Mutating a nanobody against a PAAR domain-containing protein

Our target is a PAAR domain-containing protein from Betaproteobacteria, with this sequence: MSLPIAVLGDRTDHGGRIITGSTTHTIGGKPVARLHDLVECPRCYPDGRPHGVNRIIEAHPTLTVGGRRVALHGHRTECGCLLVGSTVARVG

We start from this nanobody, numbered sequentially along the chain: QLQLVESGGGLVQAGGSMRLSCAASGTEEIVYWGWHRQAPGKQRELVAKIVLEYIDYDDSVKGRFTISRDNTKNTVYLQMNSLKVEDTAVYYCAATPLSRPGRFYWGQGTQVTVSS

Folding the sequences together gives this model.
């Protein structure tokens, strides 16, 4: 099964967005997102503290861009959000 | 530890304007700048934020407030125009340095009071 590659500007299931990506590789003019790229999430923990800026912590097991494994639709961030990949480019 | 110092608050008449400033200590790159506010008896809420190249506003302040930054002074600003009594709150600066994602550092807060 194949999943869309995520890119800078893609949303998360908590209403966040990917805010960094590759400086060299793009899909549709948008930088490819990779492991440890940053996401900003507007949701708060139960104590009111914002999820804030956190890292992508899941990625494709082998496909890399610029030495970092590529992030896909459904991959997880530190705050528990899932990426909503938007590209037509898919990998298995 | 990142330290944030707010200034610029005070008393202003409804319809007036005010500019808040918040300077961060040191030279760390800041990836999130935010202004939050807390009115009496209410939870702290986001007013405006700059996240790298993205700027967002709470709907209640769109068109009236402008967030901006000056990277040479490591400072974020909030220009507040057309102030309403409902804008009365303690305003807090928040920042996240690139080196510590997931961490929010807060200023001490500055009171803004809008009189009718």
């Amino acid at each position: 099964m194949s999943l869309p590659i995520a890119v800078l500007g893609d949303r998360t299931d908590h209403g966040g967005r990917i805010i960094t990506g590759s400086t060299t590789h793009t899909i549709g003019g948008k930088p490819v997102a990779r492991l440890h790229d940053l996401v900003e999430c507007p949701r708060c923990y139960p104590d009111g503290r914002p999820h804030g800026v956190n890292r992508i912590i899941e990625a494709h097991p082998t496909l890399t861009v610029g030495g970092r494994r590529v992030a896909l639709h459904g991959h997880r961030t530190e705050c528990g959000c899932l990426l909503v990949g938007s590209t037509v480019a898919r990998v298995g | 530890q990142l330290q944030l110092v707010e200034s610029g608050g005070g008393l202003v008449q409804a319809g007036g304007s005010m500019r808040l400033s918040c300077a961060a200590s040191g030279t760390e790159e800041i990836v999130y700048w935010g202004w939050h506010r807390q009115a009496p008896g209410k939870q702290r809420e986001l007013v405006a934020k700059i996240v790298l190249e993205y700027i967002d506003y709470d709907d209640s302040v769109k068109g009236r407030f402008t967030i901006s930054r000056d990277n040479t002074k490591n400072t974020v600003y909030l220009q507040m125009n057309s102030l309403k009594v409902e804008d009365t709150a303690v305003y807090y600066c928040a920042a996240t340095p690139l080196s510590r994602p997931g961490r929010f550092y807060w200023g001490q807060g500055t009171q803004v009071t809008v009189s009718s």

Every structure and binding effect here is a model's prediction, and none is an experimental finding.

We begin with Y54F + P101L + G102R, and with these in place the binder is predicted to bind better. In the binder's CDR2, Tyr54 rests against target Arg17 and Ile19. Phe54 keeps both and adds Leu8 and Gly9, so losing the hydroxyl may let the ring settle onto this largely nonpolar patch. In CDR3, Leu101 keeps proline's contact with target Val53 but gives up Arg55. Arg102 retains glycine's backbone hydrogen bond to Val53, while adding a hydrogen bond to target Tyr45 and packing against Asn54. Elsewhere, binder Tyr32 loses touch with Val53. We can't divide the credit among the three mutations, and all go forward as the running best.

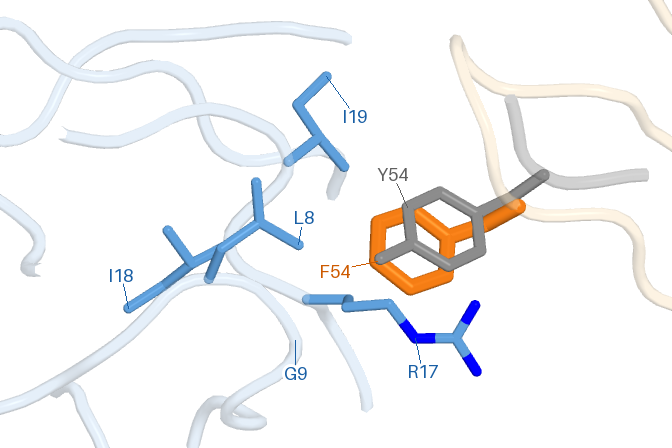
Y54F beside target Leu8, Gly9, Arg17 and Ile19, with the old side chain in gray, the new one in orange and target residues in blue. Throughout, dashed lines are the polar contacts of just the one model drawn; only those that persist from model to model count as bonds in the text.

The predicted effect of V51H + R102L on affinity is strongly detrimental. Binder Val51 lies against target Ile19 and Glu40, where histidine would be larger and more polar. Leucine at 102 has no side-chain group that could hydrogen bond to target Tyr45. Either could matter, but the mutant has no reliable bound structure, so we are reasoning from the old contacts.

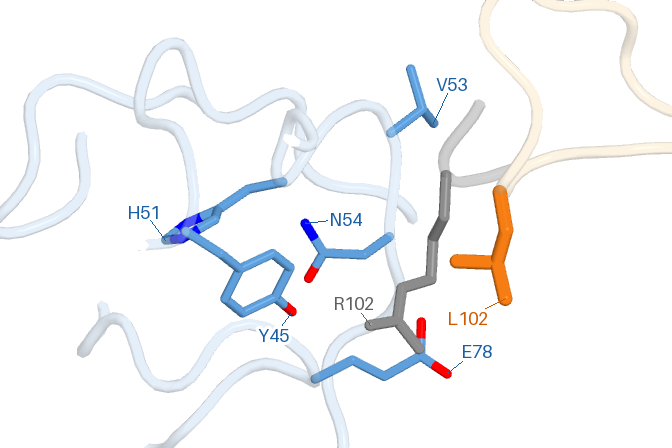
R102L laid onto the earlier design's pose, near target Tyr45, Val53, Asn54 and Glu78.

For the L52W + R102T mutant, computed affinity declines sharply. Binder Leu52 touches target Ile19, and tryptophan may be too bulky there. Threonine at 102 is polar, but probably too short to reach arginine's partners. The binder can't be placed with confidence, so both explanations stay tentative.

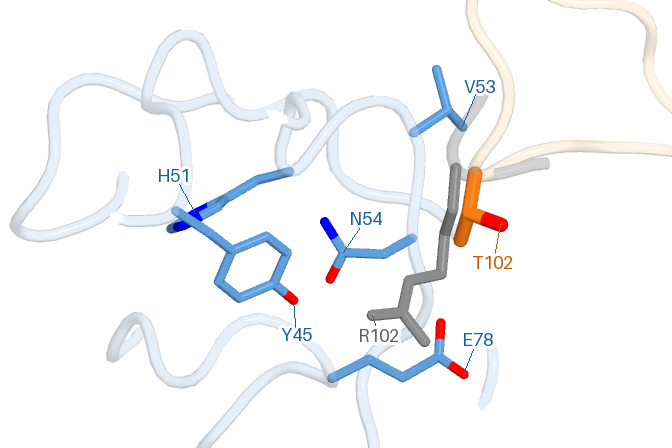
R102T overlaid on the earlier pose, with target Tyr45, Val53, Asn54 and Glu78.

In this model, D56R + F104T appears to leave the binder much worse at binding. Binder Asp56 forms a salt bridge with target Arg17, so arginine would put one positive charge beside another. Threonine at 104 also removes the ring that lies on target Pro50. Repulsion is a reasonable guess, though we have no trustworthy structure to check it against.

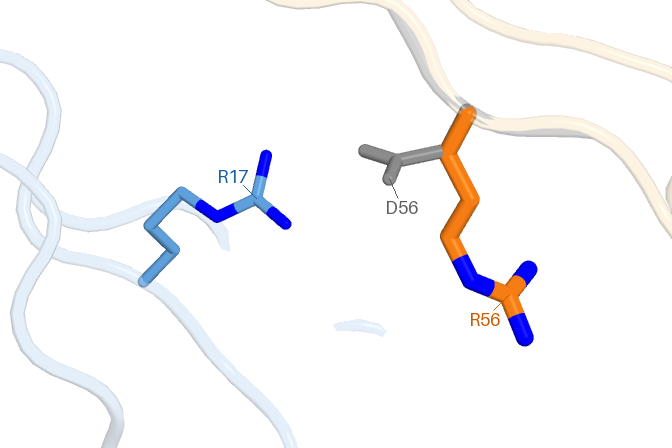
D56R superimposed on the earlier pose, next to target Arg17.

Carrying V51I + E53L, the nanobody is expected to be a far weaker binder than the running best. Isoleucine adds just one carbon where Val51 meets target Ile19 and Glu40, and binder Glu53 only grazes target Leu8. You might think leucine would suit that neighbor, yet no convincing complex emerges. Space at 51 may be tight, but the old contacts don't really explain so large a loss.

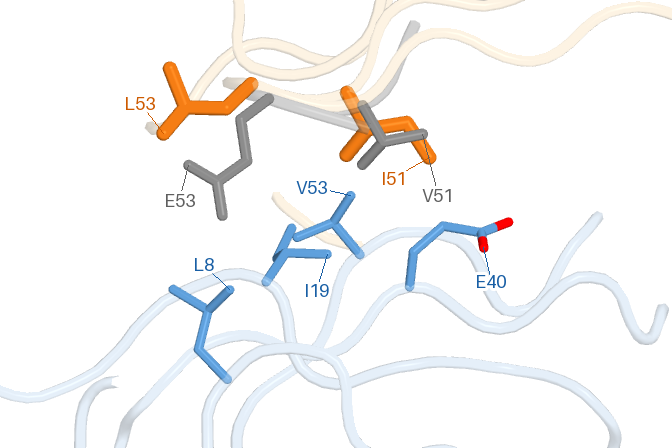
V51I + E53L with target Leu8, Ile19, Glu40 and Val53.

With K49W + L52W + D56Y in place, the binder is predicted to bind far worse. Binder Lys49 pairs with target Glu40, just as binder Asp56 pairs with target Arg17. Neutral aromatic rings can't preserve either salt bridge, and tryptophan at 52 adds bulk beside target Ile19. The new arrangement is uncertain, but losing both charge pairs is a plausible cause.

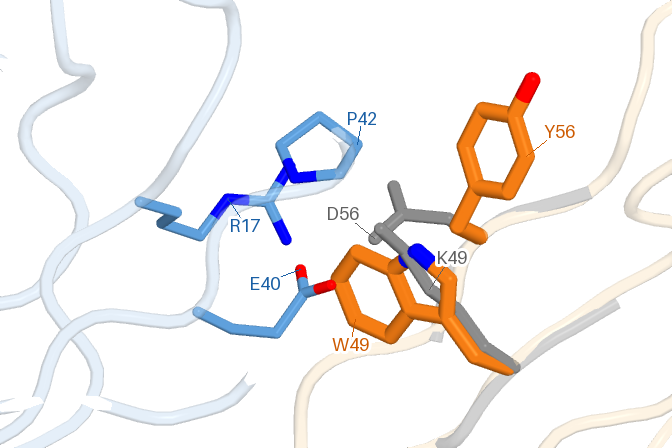
K49W and D56Y laid onto the earlier pose, with target Arg17, Glu40 and Pro42.

The modelled effect of Y32R + D56N on affinity is severely detrimental. Tyr32, in the binder's CDR1, leans on target Glu40, and arginine could in principle pair with that acid, but no dependable structure supports the idea. Meanwhile, asparagine at 56 keeps aspartate's shape and drops the charge facing target Arg17. That suggests the charge matters, although we can't separate it from the loss of the tyrosine.

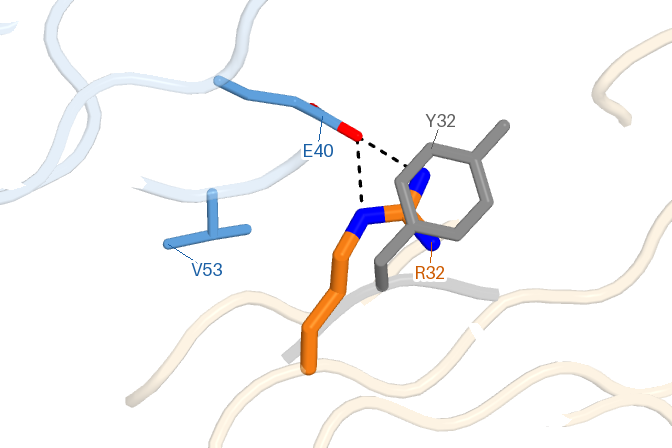
Y32R beside target Glu40 and Val53.

For Y32E + V51W, predicted affinity falls steeply. Glutamate at binder position 32 would bring a negative charge up to target Glu40, and tryptophan must fit where a small valine meets target Ile19 and Glu40. With the binding geometry unresolved, repulsion and crowding are both candidates.

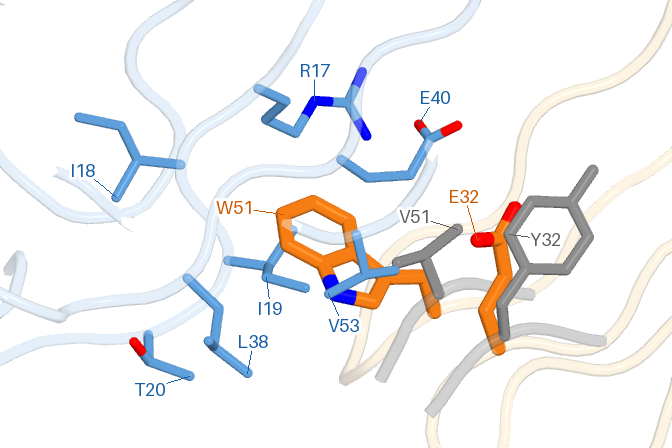
Y32E + V51W overlaid on the earlier pose, among target residues including Ile19, Leu38, Glu40 and Val53.

In the model, K49G + F54L appears to make the binder much poorer at binding. Glycine removes the side chain that bridges to target Glu40. Leucine at 54 stays hydrophobic, but lacks the flat ring that spans target Leu8, Gly9, Arg17 and Ile19. We get no credible placement, and can only infer that one or both losses are costly.

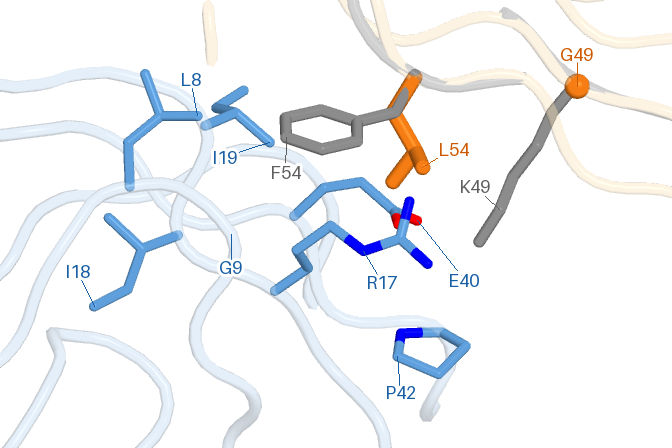
K49G + F54L set on the earlier pose, with target Leu8, Gly9, Arg17, Ile19 and Glu40.

Carrying L52V + E53N, the nanobody is predicted to be a far stronger binder than the running best. Val52 keeps leucine's contact with target Ile19 and adds Thr20. Asn53 has no steady partner, where glutamate only brushed target Leu8. Over in CDR1, binder Val31 gains target Leu38, while Tyr32 loses target Glu40. Perhaps the loops seat differently, or perhaps shedding a negative charge helps near a site that includes Glu40. These modest shifts don't fully explain the size of the gain. Both mutations join the running best.

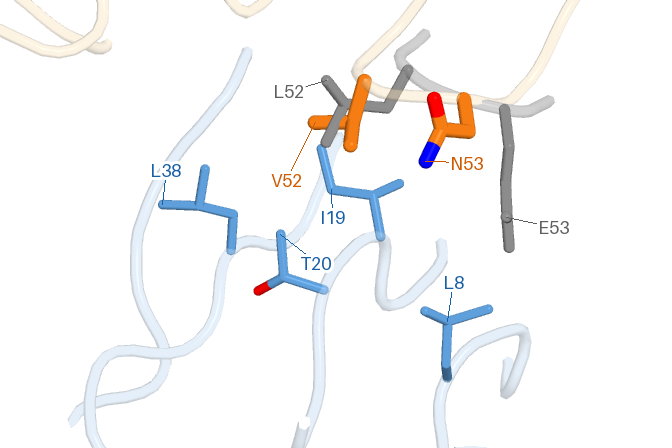
L52V + E53N with target Leu8, Ile19, Thr20 and Leu38.

With F54R + R102K in place, the binder is expected to bind much worse. Arginine at 54 would replace a nonpolar ring with a positive charge right beside target Arg17. In the running best, binder Arg102 now lies against target His51 and Asn54 and forms a salt bridge with Glu78. Lysine keeps the charge, but has less reach and fewer ways to hydrogen bond. Either change could hurt, and the modelled complex is too uncertain to tell us which.

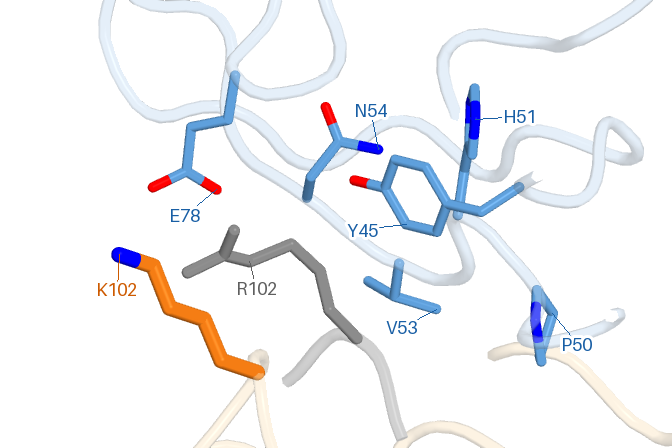
R102K near target Tyr45, His51, Val53, Asn54 and Glu78.

The computed effect of E28H + V51T on affinity is heavily detrimental. Binder position 28, in CDR1, makes no steady target contact with either side chain. Thr51, however, only skims target Ile19 and Glu40, where valine was packed against them, and its neighbor Val52 loses Ile19. Threonine is nearly valine's shape, with a hydroxyl in place of a methyl. So the contacts point to a need for nonpolar surface at 51, though an effect from 28 isn't excluded.

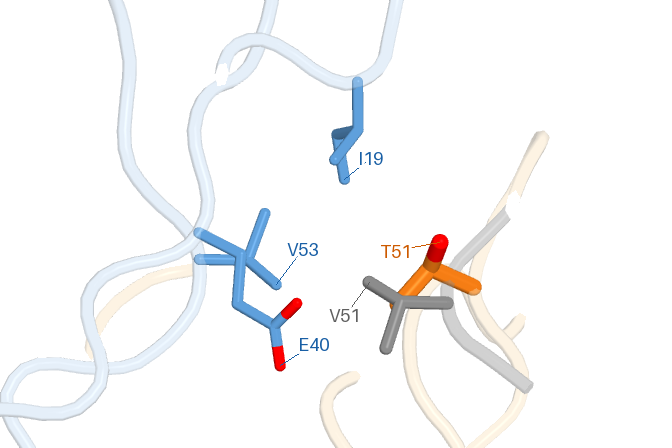
V51T beside target Ile19, Glu40 and Val53.

For the K49R + F54Y mutant, predicted affinity drops a long way. Both mutations look conservative. Arginine keeps the positive charge facing target Glu40 but changes its geometry, and tyrosine returns a hydroxyl to the ring lying on target Leu8, Arg17 and Ile19. This mutant has no well-defined placement, whereas the starting design has one with Tyr54. That casts some suspicion on Arg49, without isolating it.

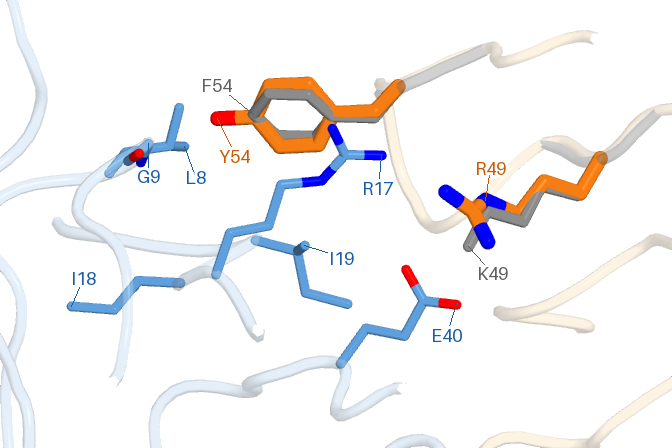
K49R + F54Y laid onto the earlier pose, with target Leu8, Arg17, Ile19 and Glu40.

In this model, V52L + F104Y appears to leave the binder better at binding. Leucine returns to 52, keeping target Ile19 and giving up Thr20. In CDR3, Phe104 has no steady contact in the running best, whereas Tyr104 rests on target Pro50, a common pairing of aromatic ring and proline. Binder Tyr32 and Lys49 regain packing against target Glu40, and Phe54 regains target Gly9, while Val31 lets go of target Leu38. We carry both mutations forward. Valine at 52 is evidently dispensable here, which hints that Asn53 contributed to the earlier gain.

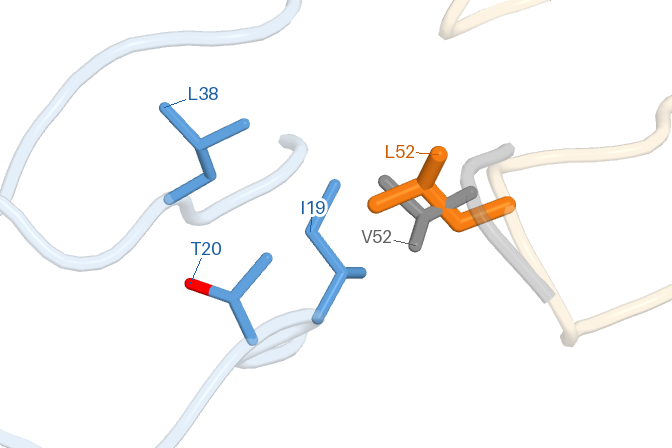
V52L with target Ile19, Thr20 and Leu38.

Carrying R102G + Y104F, the nanobody is predicted to be a weaker binder than the running best. Gly102 still makes the backbone hydrogen bond to target Val53, but arginine's hydrogen bond to Tyr45 and its packing against Asn54 and Glu78 are gone. Binder Lys49 also loses its packing on target Glu40. Phe104 touches target Pro50 as tyrosine does, so the missing arginine side chain looks the likelier cause.

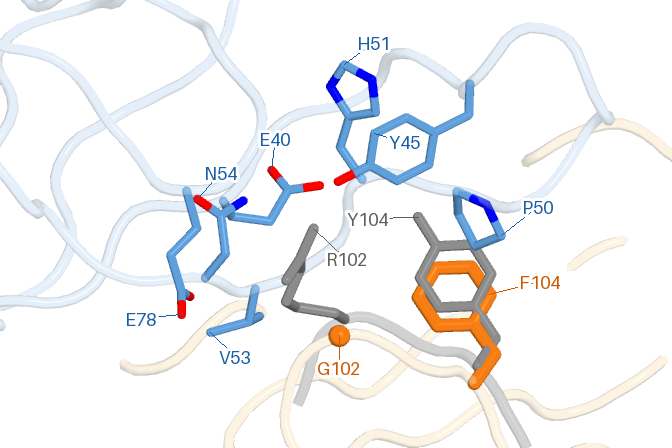
R102G + Y104F with target Tyr45, Pro50, Val53, Asn54 and Glu78.

With L52I + D56Y + Y104E in place, the binder is modelled as binding far worse. Tyrosine at 56 gives up the salt bridge to target Arg17, glutamate at 104 replaces the ring on target Pro50 with a charge, and isoleucine at 52 shifts the branching beside target Ile19. No reliable complex shows us the result, but every mutant that replaces Asp56 has fared badly, so that bridge is a natural suspect.

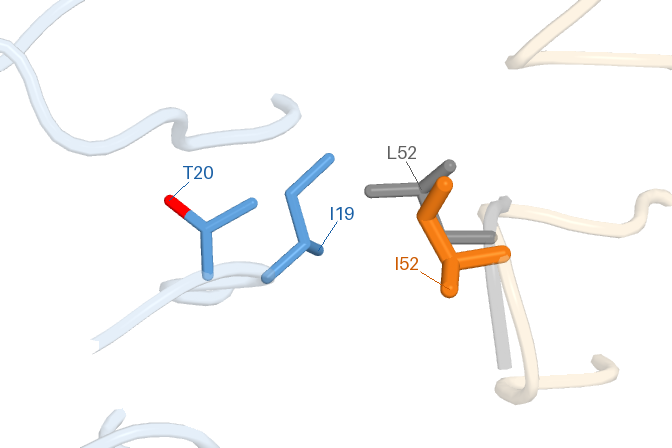
L52I overlaid on the earlier pose, beside target Ile19 and Thr20.

That leaves E53N + Y54F + P101L + G102R + F104Y as our best design overall. It is predicted to bind far better than the start, and its interface is modelled with confidence. Here is its sequence: QLQLVESGGGLVQAGGSMRLSCAASGTEEIVYWGWHRQAPGKQRELVAKIVLNFIDYDDSVKGRFTISRDNTKNTVYLQMNSLKVEDTAVYYCAATPLSRLRRYYWGQGTQVTVSS

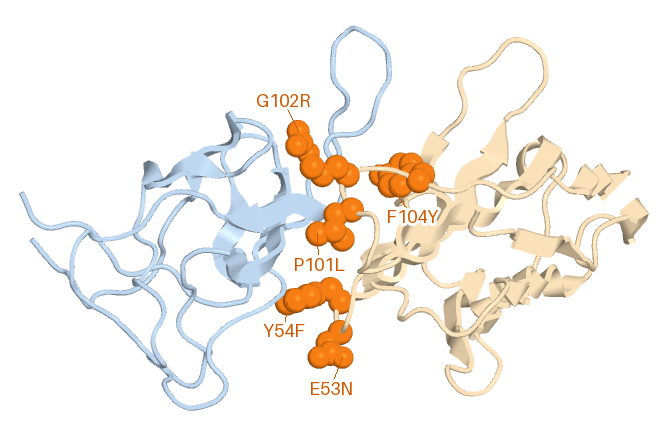
The whole final complex, with the target in pale blue, the binder in pale orange and the side chains that differ from the start as orange spheres.

So what does this target want from a binder? The mutations always come in groups, so the lessons for single positions are inferences. In CDR2, the predictions favor a nonpolar center on target Ile19, with a compact valine at 51, leucine or valine at 52, and phenylalanine at 54. Around it they favor two complementary charges, binder Lys49 for target Glu40 and binder Asp56 for target Arg17. Neutral, polar asparagine suits position 53, even without a steady contact.

In CDR3, they favor arginine at 102, which holds the backbone hydrogen bond to target Val53 while reaching Tyr45, Asn54 and Glu78, and an aromatic ring at 104 for target Pro50. Binder Val31 and Leu101 cover target Val53, and binder Tyr32 rests on Glu40. The predictions argue against disturbing either CDR2 salt bridge, placing like charges opposite target Arg17 or Glu40, adding bulk or polarity at 51, putting tryptophan at 52, removing the rings at 54 and 104, or shortening the side chain at 102.